# Nanobody variants against a DUF2283 domain-containing protein

The target was a DUF2283 domain-containing protein from Eremococcus coleocola.

Target sequence: MVKAANFDTWDNREKIIKLYMRDGSIETGVFLGFDPIEDNDEGDGFILDVDGDTTVGRLITEDRVERVEFL

Starting nanobody (VHH), numbered sequentially along the chain: QVQLQESGGGLVQPGGSLRLSCAASGFTFSDYDMRWYRQAPGEEREFVAFILWSGSYTNYADSVKGRFTISRDNGKNTLYLQMNSLKPEDTAVYFCVATLFGEPFSWGQGTQVTVSS

Here is the predicted structure of the unmutated complex.
Amino acid sequence: MVKAANFDTWDNREKIIKLYMRDGSIETGVFLGFDPIEDNDEGDGFILDVDGDTTVGRLITEDRVERVEFL
Amino acid sequence: QVQLQESGGGLVQPGGSLRLSCAASGFTFSDYDMRWYRQAPGEEREFVAFILWSGSYTNYADSVKGRFTISRDNGKNTLYLQMNSLKPEDTAVYFCVATLFGEPFSWGQGTQVTVSS
Repeated sequence: MVKAANFDTWDNREKIIKLYMRDGSIETGVFLGFDPIEDNDEGDGFILDVDGDTTVGRLITEDRVERVEFL
Repeated sequence: QVQLQESGGGLVQPGGSLRLSCAASGFTFSDYDMRWYRQAPGEEREFVAFILWSGSYTNYADSVKGRFTISRDNGKNTLYLQMNSLKPEDTAVYFCVATLFGEPFSWGQGTQVTVSS
């Protein structure tokens, strides 16, 4: 199980992250941080910019992620 | 000296609105994710809202979604919570919290919000 909290460091913030999803898809974007579980029930998640619009982050919950790579 | 100072609490009728502010000093505010928590008498602290360091991502407790809006102004080192459609169950002391990598860095002292007729 991939844990989003383990990847949130100064070295990783604002770097390109690649998420290999359990459904076989790949999500690539700028890593902004993680959202710990408070009210989302799916667990912690990766916050990344996938559209090139740096003003809006998107959450991808860690339960949907099989493997993580930073480029 | 790291400080977080909340303000804007008070007494308001049900259905009313309040805007809380949290002034930060003594650290680089724009590097930190921010949260609001609340605590009613005799209860554990409860998550209310989260905002990423850049302001580009927010999340809310289910009990406040659609009624509360967290925001930040990194140029003014200030965090905000706009609270609309207030209910008696929103009565609590509200705390701002600076966090980094999921861990609390500093807590404010809290501001009282009372929703009552």

All structures and binding effects described here were computed, and none was measured.

## 1. S56P and F101M

With S56P in CDR2 and F101M in CDR3, the nanobody was predicted to bind far worse than its parent, the starting design. S56 had rested against target T55 and V56 and made a backbone hydrogen bond with target G57, while F101 had packed on target D8, T9, W10 and R13. The variant had no reliable pose. Proline may have disturbed the backbone pairing, but its effect could not be separated from the loss of the aromatic ring.

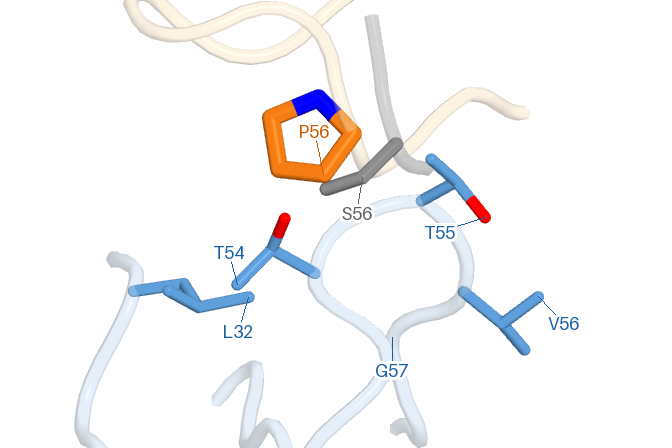
S56P near target T55, V56 and G57, with the old side chain gray, the new one orange and target residues blue. These views use one predicted model apiece and draw its polar contacts as dashes; a bond that most other predictions lack is treated as absent in the text.

## 2. S56D and L100E

The pair S56D and L100E was predicted to bind worse. It placed negative charges beside the target's V56–G57 strand and in CDR3, where L100 had leaned on the helical target residue W10. No dependable pose emerged. Extra carboxylates may have suited this acidic target poorly, though either mutation could have been responsible.

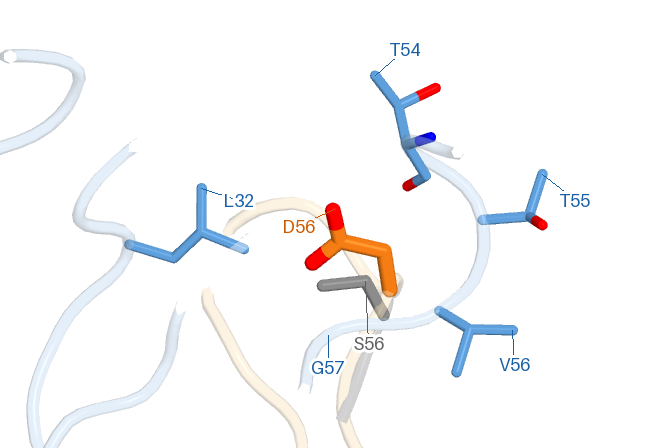
S56D beside target T54, T55, V56 and G57.

## 3. L52I

L52I, in CDR2, left predicted binding about the same. Like leucine, isoleucine packed against the target strand residues L32 and I47. This hydrophobic patch seemed to accept either branching pattern at the same size. The parent was retained.

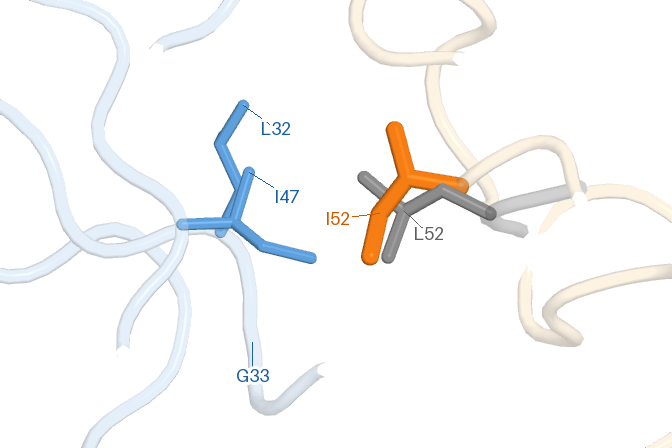
L52I with target L32, G33 and I47.

## 4. L52T and L100E

Combining L52T with L100E gave a variant predicted to bind far worse. The parent's leucines had covered target L32 and I47 from CDR2 and target W10 from CDR3. With both made polar, the nanobody could not be placed with confidence, plausibly because two separate patches had lost their hydrophobic partners.

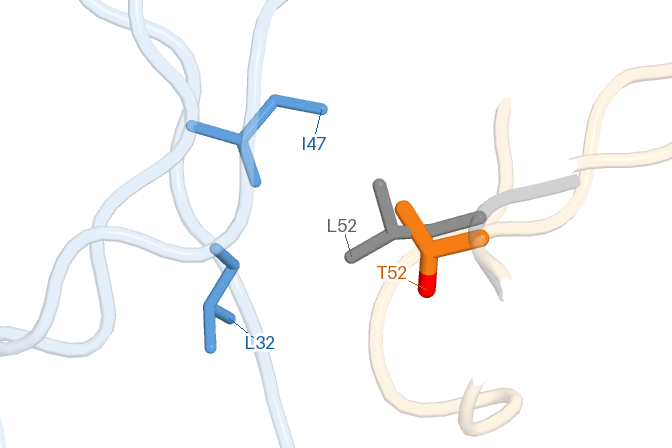
L52T next to target L32 and I47.

## 5. L100D and F101M

Predicted binding was worse with L100D and F101M. These CDR3 neighbors had both packed on target W10, with F101 also reaching target D8, T9 and R13. A short carboxylate and a flexible thioether probably made a poorer surface for the tryptophan, although the uncertain pose left their contacts and individual effects unknown.

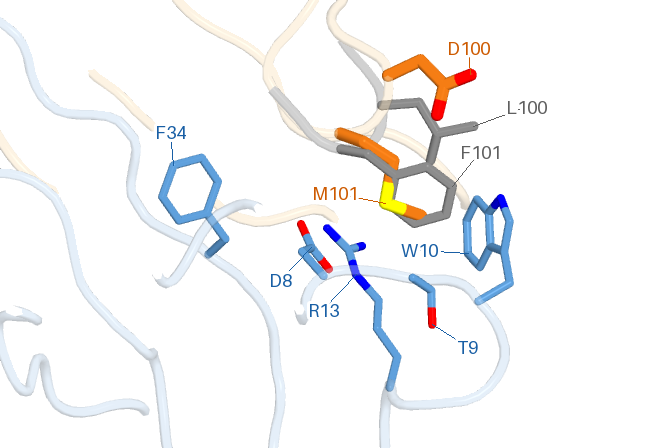
L100D and F101M near target D8, T9, W10 and R13.

## 6. F101L

F101L alone was predicted to bind worse. The phenyl ring had lain against target W10 and the loop residues around it, and leucine yielded no trustworthy pose. Since leucine is also nonpolar, the site appeared to need the ring's size or flatness as well.

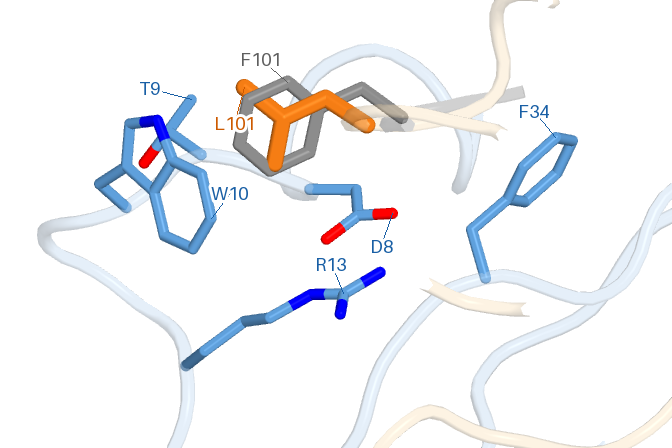
F101L among target D8, T9, W10, R13 and F34.

## 7. L52T and L100F

A variant carrying L52T and L100F was predicted to bind far worse, and its placement was unresolved. Position 100 stayed hydrophobic, though bulkier, where it had met target W10, while position 52 became smaller and polar opposite target L32 and I47. Both L52T variants had now fared very poorly, which cast suspicion on threonine without isolating it.

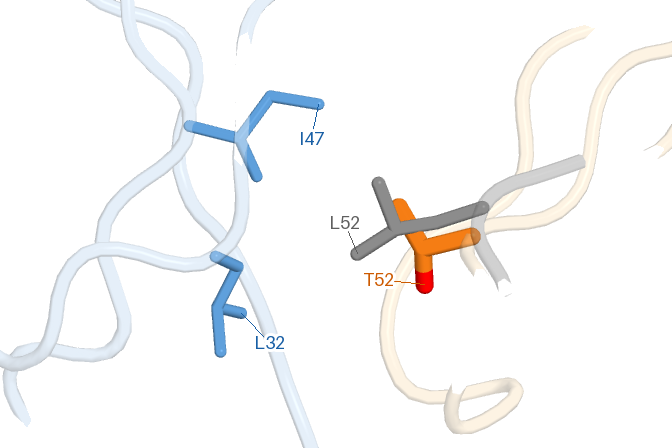
L52T facing target L32 and I47.

## 8. N59L

The CDR2 mutation N59L made predicted binding worse. The asparagine had donated a hydrogen bond to target D35, which a leucine side chain cannot do. No convincing pose was found, possibly because a nonpolar group now faced that carboxylate.

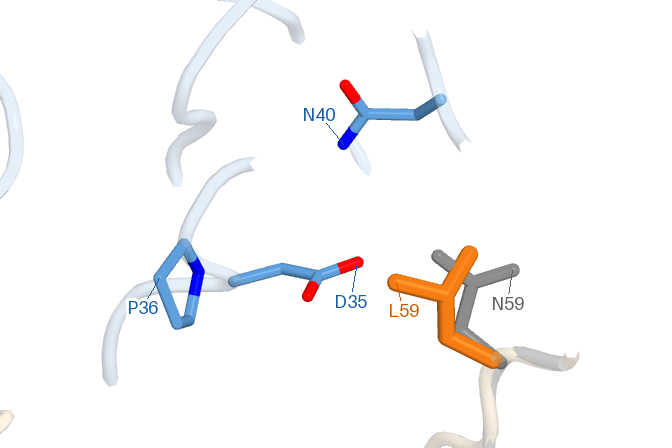
N59L laid onto the parent's pose, with target D35, P36 and N40.

## 9. R35H

With R35H in CDR1, the nanobody was predicted to bind about as well as the parent. Arginine had only grazed target P36, and histidine made no consistent contact with the target. Little seemed to depend on that light touch, and the mutation was not carried forward.

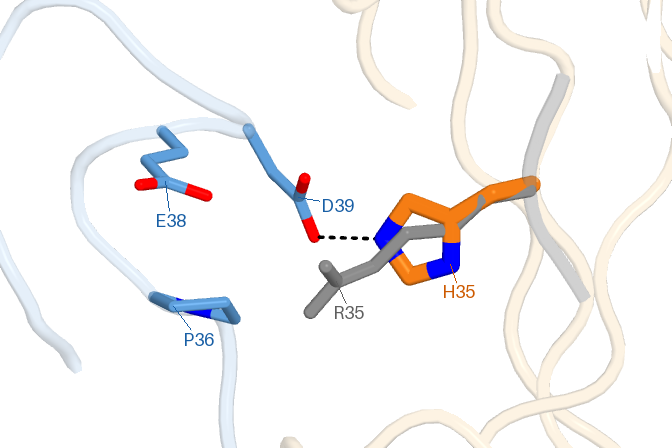
R35H near target P36, E38 and D39.

## 10. F101N

F101N was predicted to bind worse. A small polar amide replaced the ring that had packed on target D8, T9, W10 and R13, and the pose became uncertain. Together with F101L, this suggested that neither a smaller hydrophobe nor a small hydrogen-bonding group could stand in for phenylalanine.

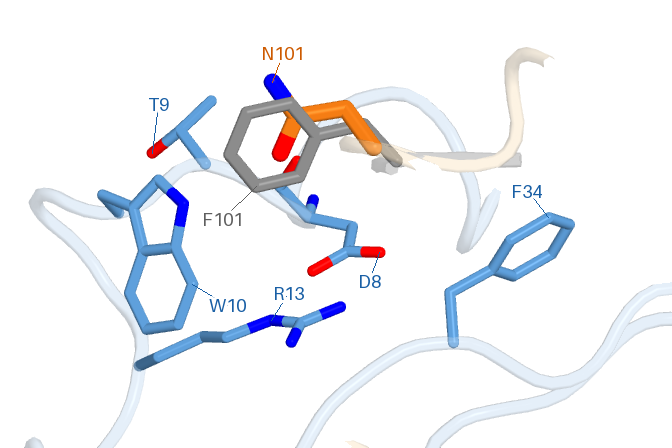
F101N with target D8, T9, W10 and R13.

## 11. L52F

For L52F, predicted binding was far worse. Leucine had fitted against target L32 and I47, whereas phenylalanine gave no credible pose. Because isoleucine had been tolerated, the likely problem was a rigid ring too large for the available space.

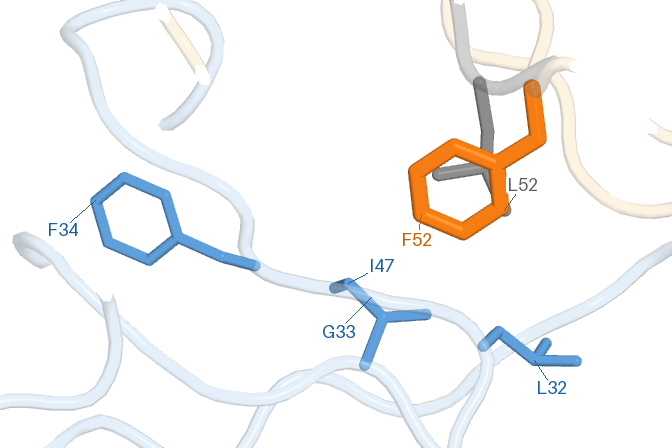
L52F beside target L32, G33, F34 and I47.

## 12. S56D

On its own, S56D was predicted to bind worse. The backbone hydrogen bond to target G57 survived, but packing shifted from target T55 and V56 to T54 and T55. Losing the V56 contact or bringing a charge near the acidic target may have been the cost. Preserving the backbone bond was evidently not enough.

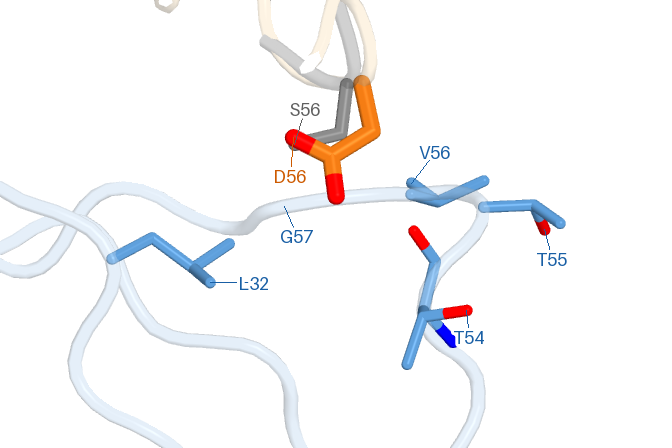
S56D with target T54, T55, V56 and G57.

## 13. F50W and L100I

F50W in CDR2, together with L100I in CDR3, was predicted to bind better. F50 had only brushed target F34, D35 and I47, whereas the larger tryptophan packed against D35 and I47. I100 kept the contact with target W10, and nanobody Y32 in CDR1 now packed on W10 too. The indole may have filled spare room, but neither mutation was tried alone, so the gain belonged to the pair. This variant became the parent.

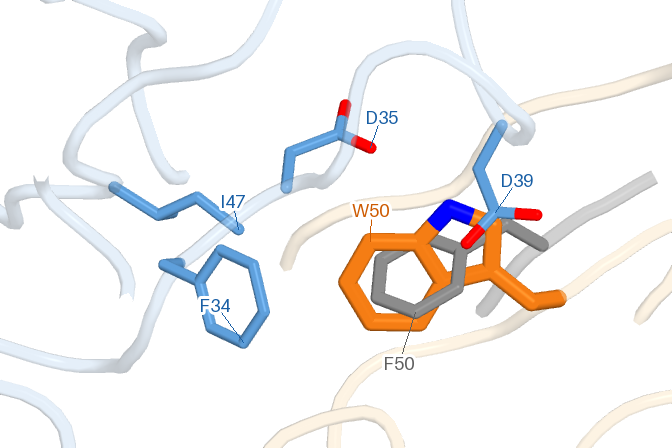
F50W with target F34, D35, D39 and I47.

## 14. T99E

Adding T99E in CDR3 gave a variant predicted to bind better than the new parent. Threonine had made no lasting target contact, and glutamate only skimmed target P36, too little to explain the gain. Elsewhere, nanobody F47, W50 and N59 began packing on target I37, while F47 lost target D39 and W50 lost target D35. The benefit may have come indirectly, through a shift toward the hydrophobic loop residue I37. T99E was kept in the parent.

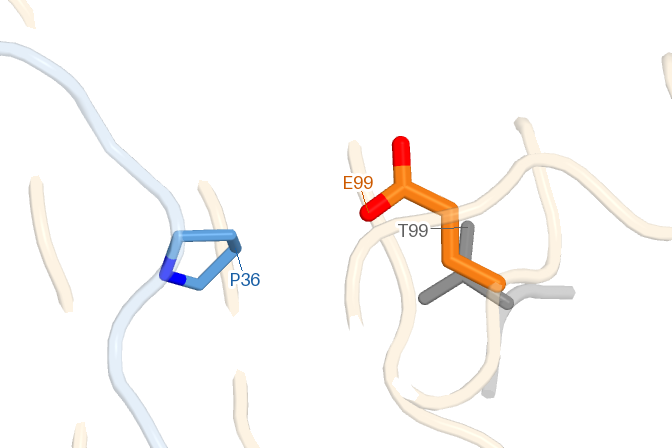
T99E near target P36.

## 15. D33T and Y57K

D33T in CDR1 and Y57K in CDR2 were together predicted to bind far worse. D33 had formed a salt bridge with target R13. Y57 had hydrogen-bonded to target D35 and packed on target D35, I47, G57 and L59. The variant had no reliable pose, so any attraction between lysine and the acidic target apparently failed to offset the combined losses.

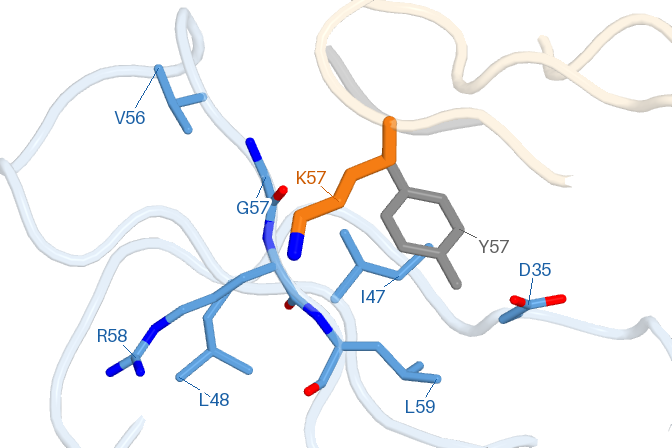
Y57K laid onto the parent's pose, with target D35, I47, G57 and L59.

## 16. R35W and Y57I

Predicted binding was far worse with R35W and Y57I. Nanobody R35 had lain at the fringe of target P36 and I37, while Y57 had spanned the target strands bearing D35, I47 and L59. Isoleucine lacks tyrosine's reach and hydroxyl, and tryptophan may have added crowding. With the pose unresolved, both remained possible causes.

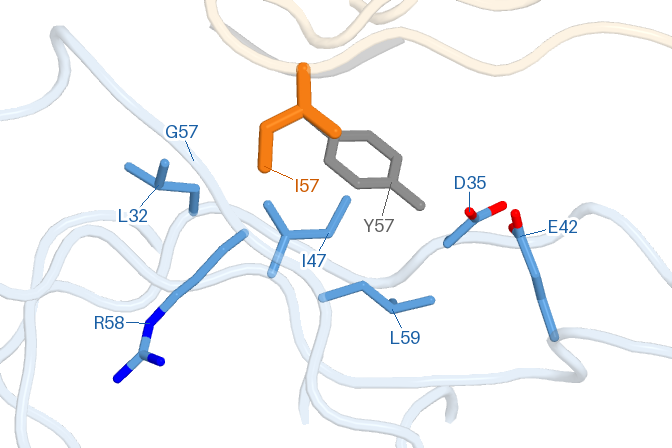
Y57I laid onto the parent's pose, near target D35, I47, G57 and L59.

## 17. Y57M

Y57M by itself was predicted to bind far worse. Methionine offered nonpolar bulk, but no flat ring for target I47, G57 and L59 and no hydroxyl for target D35, and it gave no dependable pose. All three replacements of Y57 were consistent with a need for tyrosine, though none separated the ring's role from the hydroxyl's.

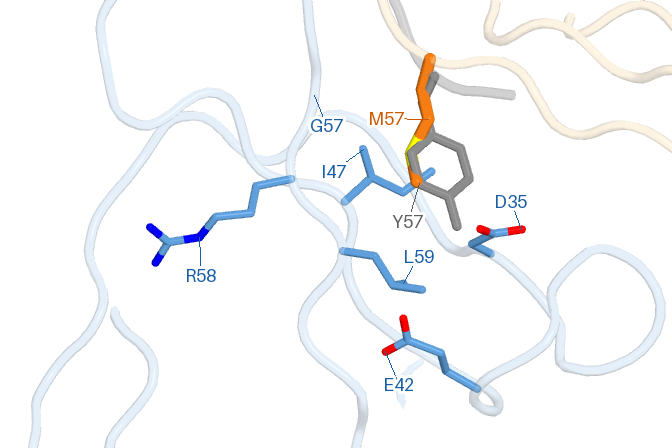
Y57M among target D35, I47, G57 and L59.

## 18. F101L and G102Y

The CDR3 pair F101L and G102Y was predicted to bind far worse and could not be placed reliably. F101 had packed on target W10 and its neighbors, while G102 had lightly touched target F34 and P36. An aromatic ring one position along did not rescue F101L. Tyrosine may have crowded the target or strained the loop, although F101L alone had been tried only on an earlier parent.

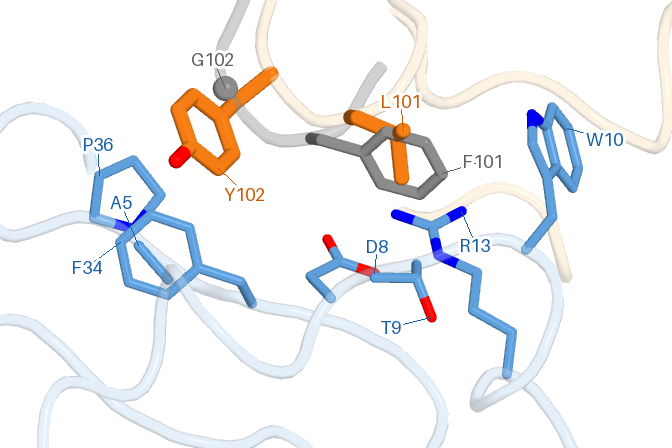
F101L and G102Y with target D8, W10, R13, F34 and P36.

## 19. S54N

With S54N in CDR2, the nanobody was predicted to bind better. Serine had made only glancing contact with the target loop residue T54, whereas asparagine hydrogen-bonded to its backbone, probably thanks to its longer reach. Nanobody F47 regained target D39 and W50 regained target D35, although nanobody D33 again lay close to the like-charged target D8. S54N was kept.

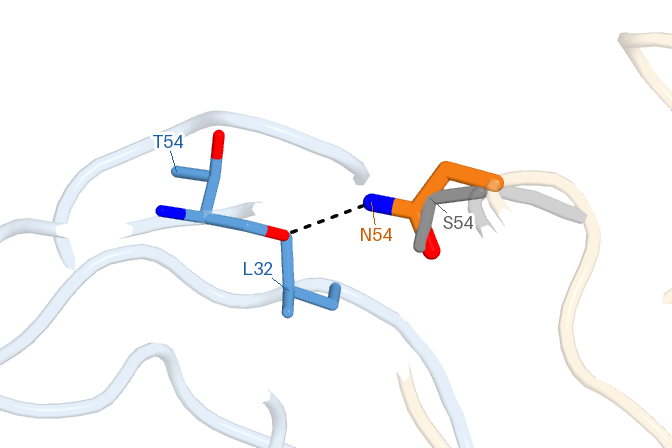
S54N with target L32 and T54.

## The final design and what the target favored

The best design carried F50W, S54N, T99E and L100I, and was predicted to bind far better than the start, with a confidently modelled interface.

Final sequence: QVQLQESGGGLVQPGGSLRLSCAASGFTFSDYDMRWYRQAPGEEREFVAWILWNGSYTNYADSVKGRFTISRDNGKNTLYLQMNSLKPEDTAVYFCVAEIFGEPFSWGQGTQVTVSS

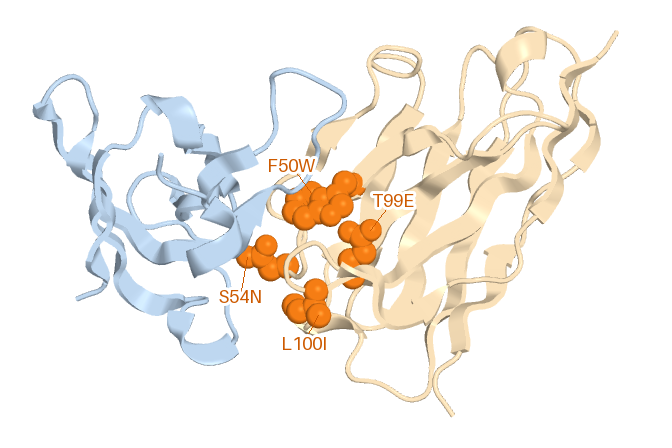
The whole final complex, with the target pale blue, the nanobody pale orange and side chains that differ from the start as orange spheres.

Along the target's strands, the predictions favored a closely fitted CDR2. That meant leucine or isoleucine at nanobody position 52 for target L32 and I47, serine at 56 pairing by its backbone with target G57, and asparagine at 54 reaching the backbone of target T54. Nanobody Y57 supplied a ring for packing and a hydroxyl for target D35, which N59 also hydrogen-bonded. Tryptophan at 50, introduced alongside L100I, covered target D35, P36, I37 and I47.

Around target W10, the predictions favored phenylalanine at nanobody position 101 and an aliphatic residue at 100, supported by D31 and Y32, with D33 pairing with target R13. Glutamate was favored at 99, where it had little direct contact. Other final contacts were never tested by mutation: nanobody W53 met target R13, E14 and L32, and the framework residues F47, Y60 and K65 met the target loop from I37 to E42.

The predictions argued against an aromatic ring at nanobody position 52, aspartate at 56, leucine at 59, and giving up the rings of Y57 or F101. Threonine at 52, proline at 56, acids at 100 and bulky rings at 35, 100 or 102 also looked unfavorable, but only in combination with other mutations.